A binder for this site had to handle two kinds of chemistry at once. The target, a SurA N-terminal domain-containing protein from Actinotalea, offered helices bearing oily, aromatic side chains next to loops rich in polar groups. Covering the first without stranding the second away from water was the problem set for a 114-residue nanobody.

Target sequence: MRVRTAAAVAAATTTAMLVAGCSTTPGAAAVVEGRTITQSTLDAAQQDLAPIFQGVDARTVLVGLIVAPYFLEAAAENGVAVSEEQAVEVVNQGLAESGQELPELSEGALEVLRFSLASQSLQQLEDAPAIISEVEAEIFEADVTINPRYGELDPETGQITAETLPWLHVGE

Starting nanobody: QVQLVETGGGLVQPGGSLRLSCTASGFIFELYAMTWYRQAPGKQRELVAVIGAFGSRTNYTDSVRGRFTISRDNTKNMVYLQMNSLKPEDTAVYYCNVDNSDSWGQGTQVTVSS

Predicted complex (target, then binder):
Amino acid sequence: MRVRTAAAVAAATTTAMLVAGCSTTPGAAAVVEGRTITQSTLDAAQQDLAPIFQGVDARTVLVGLIVAPYFLEAAAENGVAVSEEQAVEVVNQGLAESGQELPELSEGALEVLRFSLASQSLQQLEDAPAIISEVEAEIFEADVTINPRYGELDPETGQITAETLPWLHVGE
Amino acid sequence: QVQLVETGGGLVQPGGSLRLSCTASGFIFELYAMTWYRQAPGKQRELVAVIGAFGSRTNYTDSVRGRFTISRDNTKNMVYLQMNSLKPEDTAVYYCNVDNSDSWGQGTQVTVSS
């Protein structure tokens, strides 16, 4: 009988010495399973998307950057992968109606647009509810650390909110 | 601008059902949680139901849990509220909203009366 015992526990405790609780890597907006989303990446993405979409704030873009890899992977696994070229083409078509040309988009902005298209493509599949539910479960089981200046991820809504809003009374 | 249009309200007898719809535009719909609120005469607007951005996580105020079902269709930018076993105390104007925004539609009146 192989029993994994106390020796592994002792090694793990030393890495917890930096338990500042709310601390993230300097300059980070979030860290997701070791992937760093920098504040500069977030700011560039918001700056790029704000002229195209109303209501685009830092918290919303950050959610998009956090979730995009999971949706993009699910889209690829289900035969509806989304390329950067496809995302650019969709935005170009929308802007052409207004007579505008698409500026060059930052990597973060492109990733949010790819997420949007991937989400829409997945929703067209017959088993979309099961696929989306699985993706959502993966996101909320992931090790996500969010810079406190943006708030906390709400597992009920998938939104990043400022510190608890007392009048909402939505789950504890 | 964020625009929200609620439909599907009406007059119904106690025990009846209604399905409310909300059409949303002006934002990237699939990045936002959506909520239904209601406001009875002389009362403050109260939360009824919430659905997460991705569609699988939901929650309800206690008075409607088990009777109401919130759902969404991200390909059509629509949110729904299926209301079953309606009671007179469910009488209110129902509103949908995005991420607790200041943008509100006209709402849709639900009246439950014998």

Every structure and binding outcome here came from prediction, and none was measured. Residues are numbered sequentially along each chain, without an antibody scheme. Mutations always refer to the nanobody, and each mutant was compared with the parent sequence, the best design up to that point.

## F54Y

F54, in CDR2, rested against the target's V67, F71, F115 and E136. As I read the prediction, F54Y was a loss for binding. The mutant had no reliable docked structure, so I can only infer that tyrosine's hydroxyl was unwelcome in a largely oily pocket.

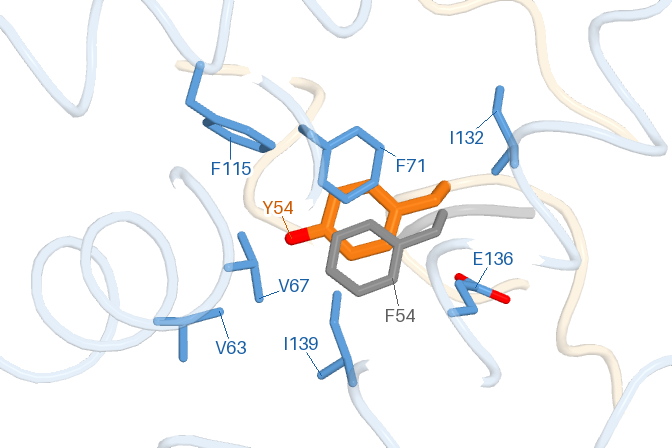
F54Y beside target V67, F71, F115 and E136, with the old side chain gray, the new one orange and target residues blue. Throughout, dashed lines are the polar contacts of just the one model drawn; the text counts only contacts that most of the models share.

## A53D/N100M

A53 in CDR2 grazed target T157 and Q159, while N100 in CDR3 just reached target L165. The A53D/N100M variant was predicted to bind worse. It could not be placed with confidence. Burying an acid at 53 may have been costly, but the two mutations cannot be separated.

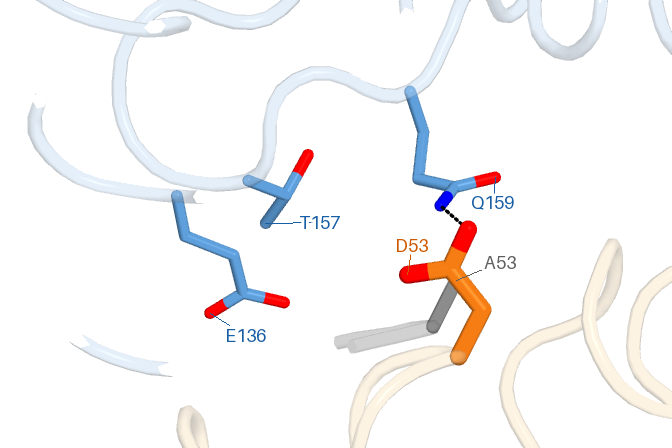
A53D near target E136, T157 and Q159.

## E30K/F54I

E30, in CDR1, lay against target F115 and S116 and hydrogen-bonded to S116 and Q120, while the nanobody's F54 occupied its pocket. The model returned impaired binding for E30K/F54I. Again, no trustworthy pose emerged. Reversing a charge or removing an aromatic ring could each have been responsible.

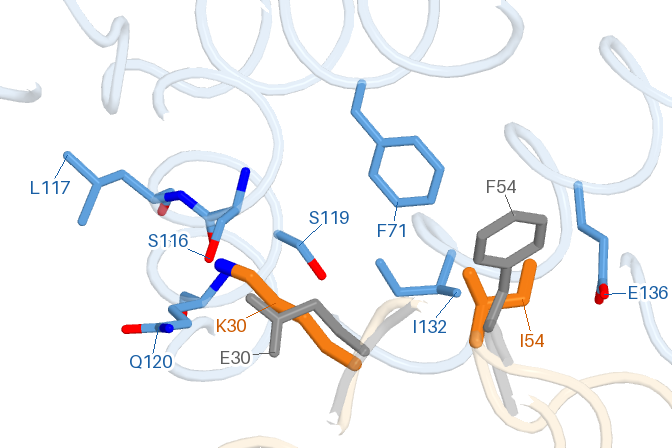
E30K/F54I laid onto the parent's pose, near target F71, S116, Q120 and E136.

## E30Q

This mutation kept the shape of E30, the partner of target S116 and Q120, but removed its charge. For E30Q, predicted binding was higher, and it became the parent sequence.

Q30 retained the hydrogen bond to target S116, gave up the one to Q120, and packed against F115, S119 and Q120. None of those neighbors is charged, so a neutral amide probably paid less than a carboxylate for leaving water.

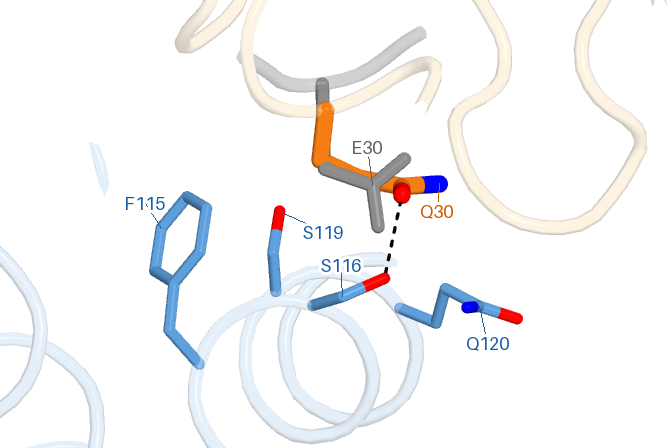
E30Q with target F115, S116, S119 and Q120.

## A53L

In the new parent, A53 made a backbone-to-backbone hydrogen bond with target T157. On a quick pass, A53L seemed to help predicted binding, and it was carried forward.

Leucine kept that bond and reached target V63 and G158, probably filling nonpolar space that alanine left empty. The nanobody's F54 traded target F115 for I139 and F140, and its Y32 lost a hydrogen bond to target T60.

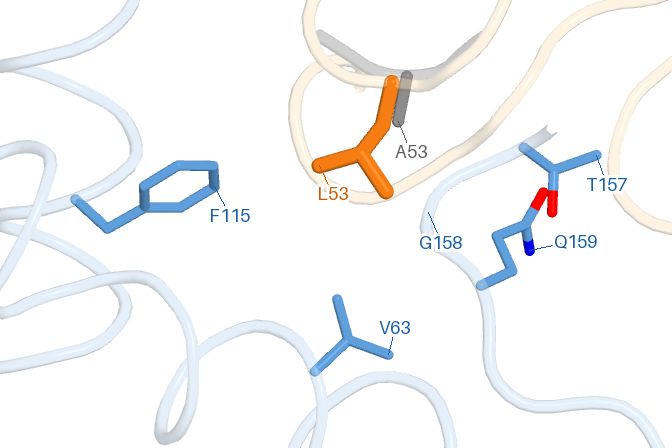
A53L among target V63, F115, T157, G158 and Q159.

## G52D

G52, in CDR2, only brushed target E156 and T157. To my eye, G52D was a non-event for predicted binding, and the parent stayed. Aspartate packed on target T157 but came close to the negative E136, so contact and repulsion may have cancelled.

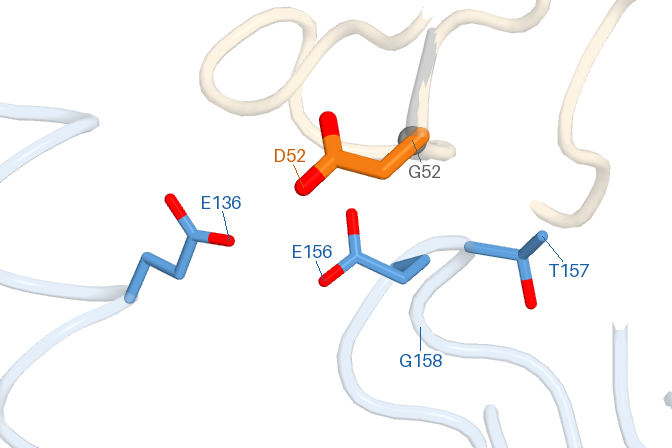
G52D near target E136, E156 and T157.

## F27T

F27, in CDR1, made only glancing contact with target Q54. The F27T variant was predicted to bind better and became the parent.

Threonine hydrogen-bonded to the backbone of target Q54, and the nanobody's Q1 gained a backbone hydrogen bond to the same residue. A small polar side chain apparently suited this exposed loop better than a large ring with little to rest on.

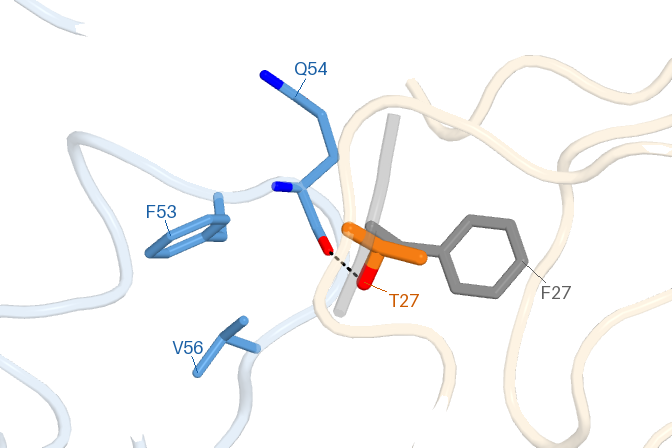
F27T beside target F53, Q54 and V56.

## Y32H/D99H

Y32 in CDR1 hydrogen-bonded to the backbone of target G55 and leaned on T60, while D99 in CDR3 skimmed target Q159. The model gave improved binding for Y32H/D99H, and both mutations were kept.

H32 packed on target G55, H99 on T157, and the nanobody's I28 picked up target V56. A smaller ring may have let CDR1 settle closer, or removing an acid may have helped near the acidic target loop. Neither mutation can claim the credit alone.

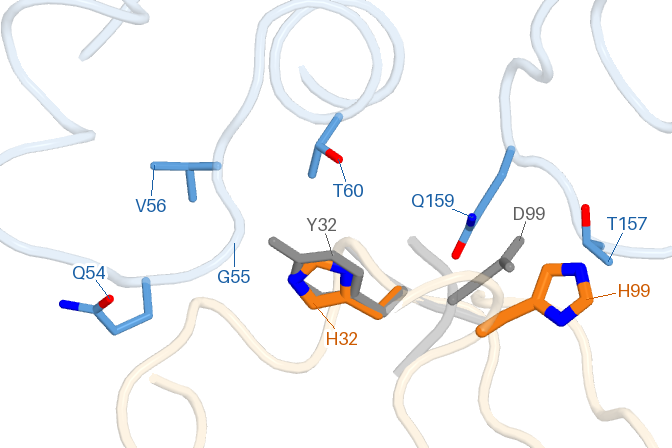
Y32H/D99H with target G55, V56, T60, T157 and Q159.

## L31N

L31, in CDR1, sat against target T60 and F115. For L31N, computed binding was much lower.

Asparagine still touched both and added a hydrogen bond to the backbone of target T60. However, the nanobody's V2, G26 and T27 all let go of target Q54, while its framework found new contacts at target L165 and W167. Leucine's hydrophobic bulk probably kept CDR1 seated in a way the new bond could not.

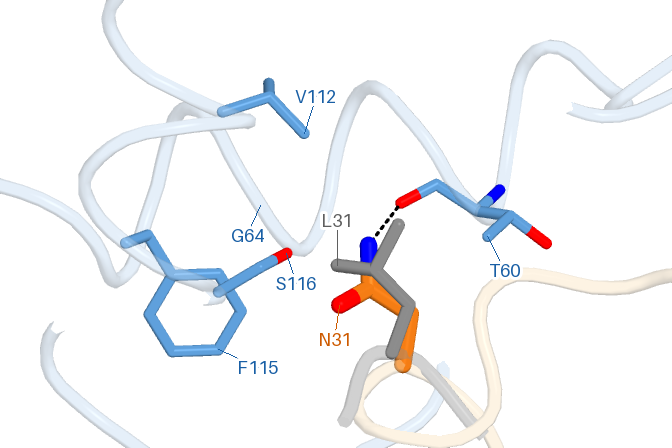
L31N near target T60, G64, V112 and F115.

## G52L

Here leucine replaced the glycine that brushed target E156 and T157. At first pass, G52L seemed to hurt predicted binding badly.

Leucine packed on target T157, but the pose shifted, and the nanobody's Q30, H32 and A33 lost packing on target S119, G55 and T157, respectively. Since aspartate had been tolerated, the likely trouble was leucine's extra bulk or oiliness beside a polar loop.

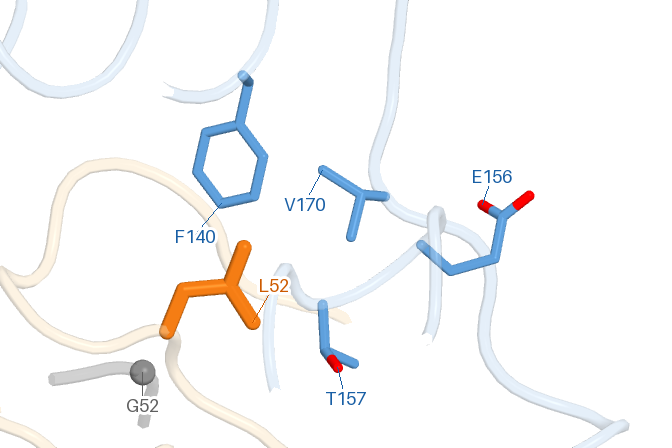
G52L near target F140, E156 and T157.

## R57W

R57, in CDR2, formed a salt bridge with target E136, packed on E136 and F140, and hydrogen-bonded to the backbone of P155. I read R57W as a predicted loss for binding.

Tryptophan spread along target P155 through G158 but replaced neither polar interaction, and the nanobody's L53 lost target V63. Broad contact was apparently a poor exchange for a well-placed positive charge.

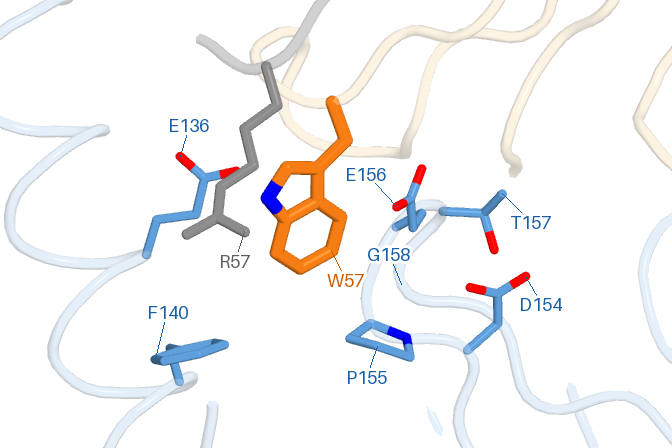
R57W with target E136, F140 and P155 through G158.

## H99F

H99 rested on target T157. The H99F variant was predicted to bind about as well, and histidine stayed. Phenylalanine extended the contact to target Q159 and T161, but covering polar side chains with an oily ring may have offered little reward.

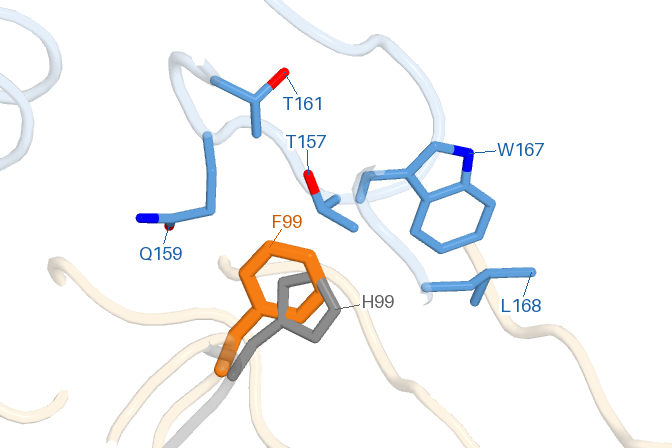
H99F near target T157, Q159 and T161.

## G26F/A33G

Both positions lie in CDR1. G26 shared a backbone hydrogen bond with target Q54, while A33 packed on target T157 and Q159 and bonded to Q159 through its backbone. The model reported impaired binding for G26F/A33G.

The backbone bonds survived and F26 added packing on target Q54, but G33 lost alanine's packing. The missing methyl group could explain the result, as could strain from replacing glycine at 26.

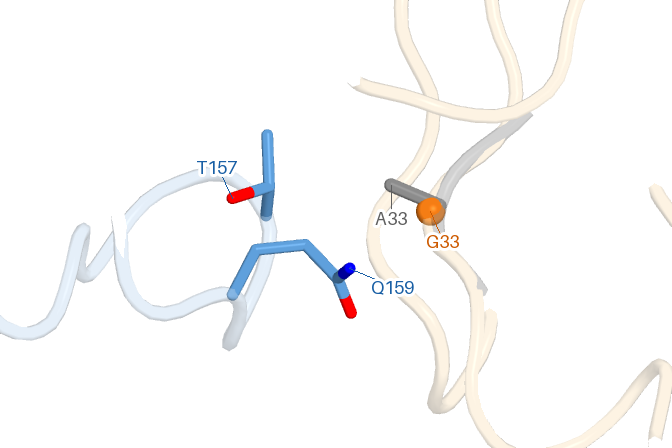
A33G beside target T157 and Q159.

## L31V/R57T

This mutant shortened both L31, which lay on target T60 and F115, and R57, the salt-bridge partner of target E136. For L31V/R57T, expected binding was far lower.

V31 kept target F115 and gained a backbone bond to Q159, but lost T60. T57 hydrogen-bonded to target E136 and touched E156, without the salt bridge or the contact with F140. Both positions had already proved sensitive, so either mutation could have contributed.

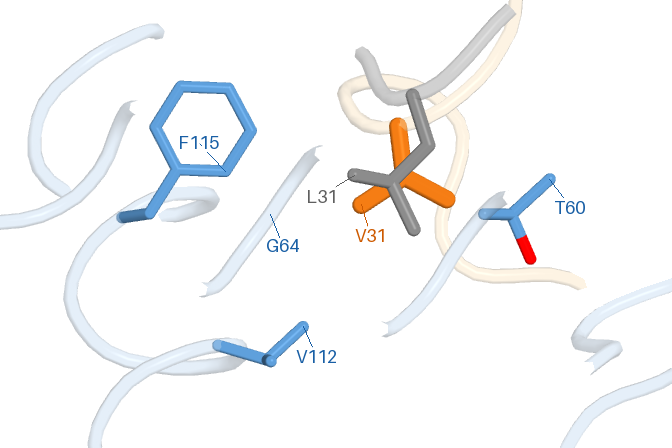
L31V near target T60, G64, V112 and F115.

## N100H

N100 now sat at the fringe of target T161. A quick look suggested N100H was neutral for predicted binding, and it was not kept. Histidine made equally slight contact, as expected for a position at the rim of the interface.

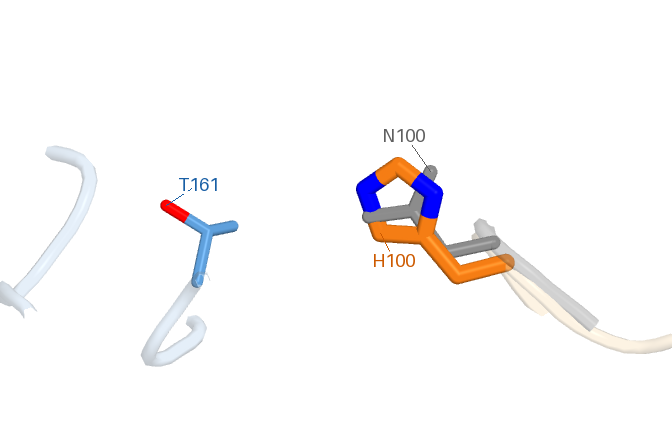
N100H beside target T161.

## L53E

L53 packed on target V63 and G158 and held the backbone bond to T157. As I saw the prediction, L53E was a large loss for binding.

Glutamate hydrogen-bonded to target Q159 in place of those contacts, and the nanobody's A33 lost its packing on target T157 and its bond to Q159. Together with the gain from leucine and the earlier aspartate mutant, this suggested a space suited to hydrocarbon and poorly suited to an acid.

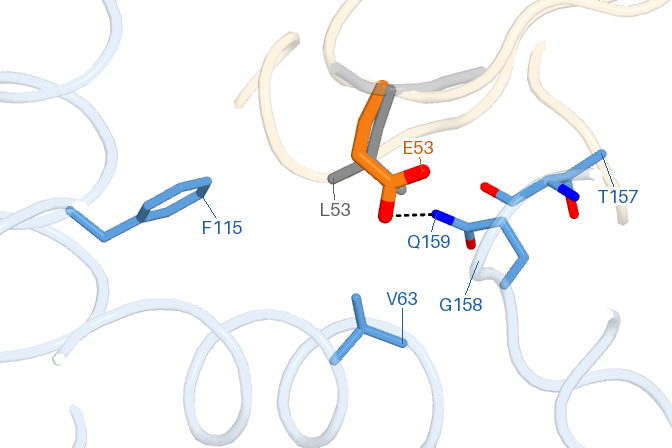
L53E among target V63, F115, T157, G158 and Q159.

## A33I/S56A

A33 nestled against target T157 and Q159, and S56 in CDR2 hydrogen-bonded to target E136. The A33I/S56A variant was predicted to bind far worse.

I33 still packed there but lost the backbone bond to target Q159, and A56 had no hydroxyl to offer E136. The nanobody's L53 also parted from target T157 and G158, and its F54 from target F140. Isoleucine may have wedged the surfaces apart, though the missing hydroxyl could have mattered as much.

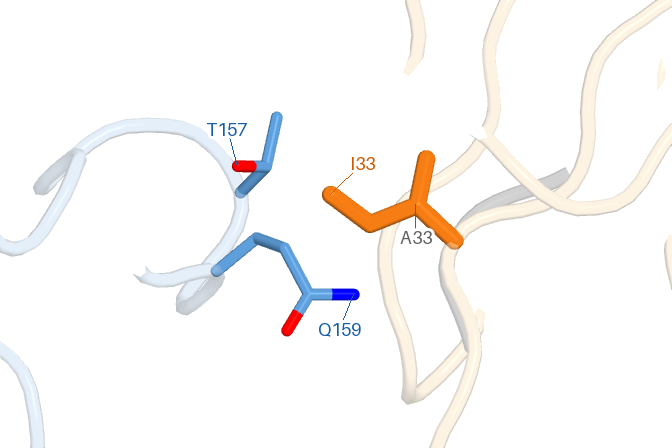
A33I beside target T157 and Q159.

## H32S

H32 lay against target G55. The model showed severely impaired binding for H32S.

Serine left G55 and only skimmed target Q159. As with L31N, the nanobody's V2, G26 and T27 released target Q54. A ring at 32, whether tyrosine or histidine, probably helped brace CDR1 against this loop.

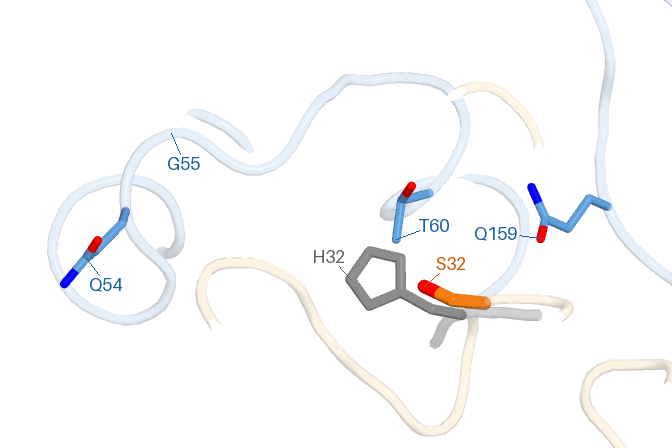
H32S near target Q54, G55, T60 and Q159.

## What the target wanted

The best design carried F27T/E30Q/Y32H/A53L/D99H. It was predicted to bind far better than the starting nanobody, with a confidently modelled interface.

Final nanobody: QVQLVETGGGLVQPGGSLRLSCTASGTIFQLHAMTWYRQAPGKQRELVAVIGLFGSRTNYTDSVRGRFTISRDNTKNMVYLQMNSLKPEDTAVYYCNVHNSDSWGQGTQVTVSS

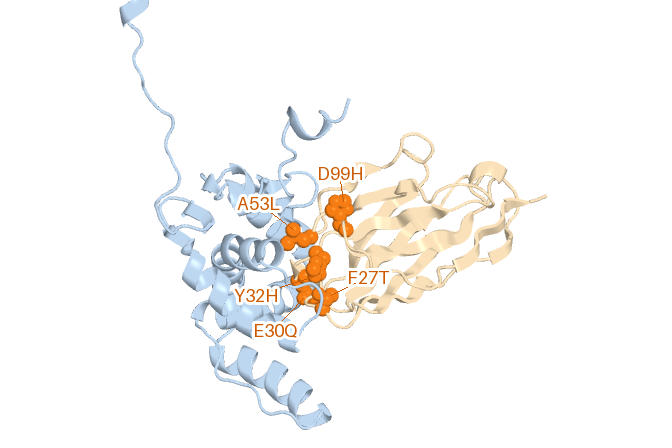
The final complex, with the target pale blue, the nanobody pale orange and side chains that differ from the start as orange spheres.

The predictions favored an interface carried mainly by CDR1 and CDR2, with three hydrophobic anchors. These were leucine at 31 against target T60 and F115, leucine at 53 against target V63, and phenylalanine at 54 among target V67, F71, I139 and F140.

Around them, the models preferred matched polar groups: threonine at 27 for the backbone of target Q54, neutral glutamine at 30 for target S116, and arginine at 57 for target E136. Histidine at 32 suited the target's G55 loop. Alanine at 33 and serine at 56 also looked worth keeping, although they were only changed in double mutants. CDR3 seemed more forgiving, accepting either ring tried at 99 and asparagine or histidine at 100.

The predictions argued against polar replacements for the anchors, especially an acid at 53, and against leucine at 52, shrinking 32 to serine or giving up the positive charge at 57. They favored new contacts that left CDR1 and CDR2 seated, since an extra hydrogen bond did not make up for loosening those loops.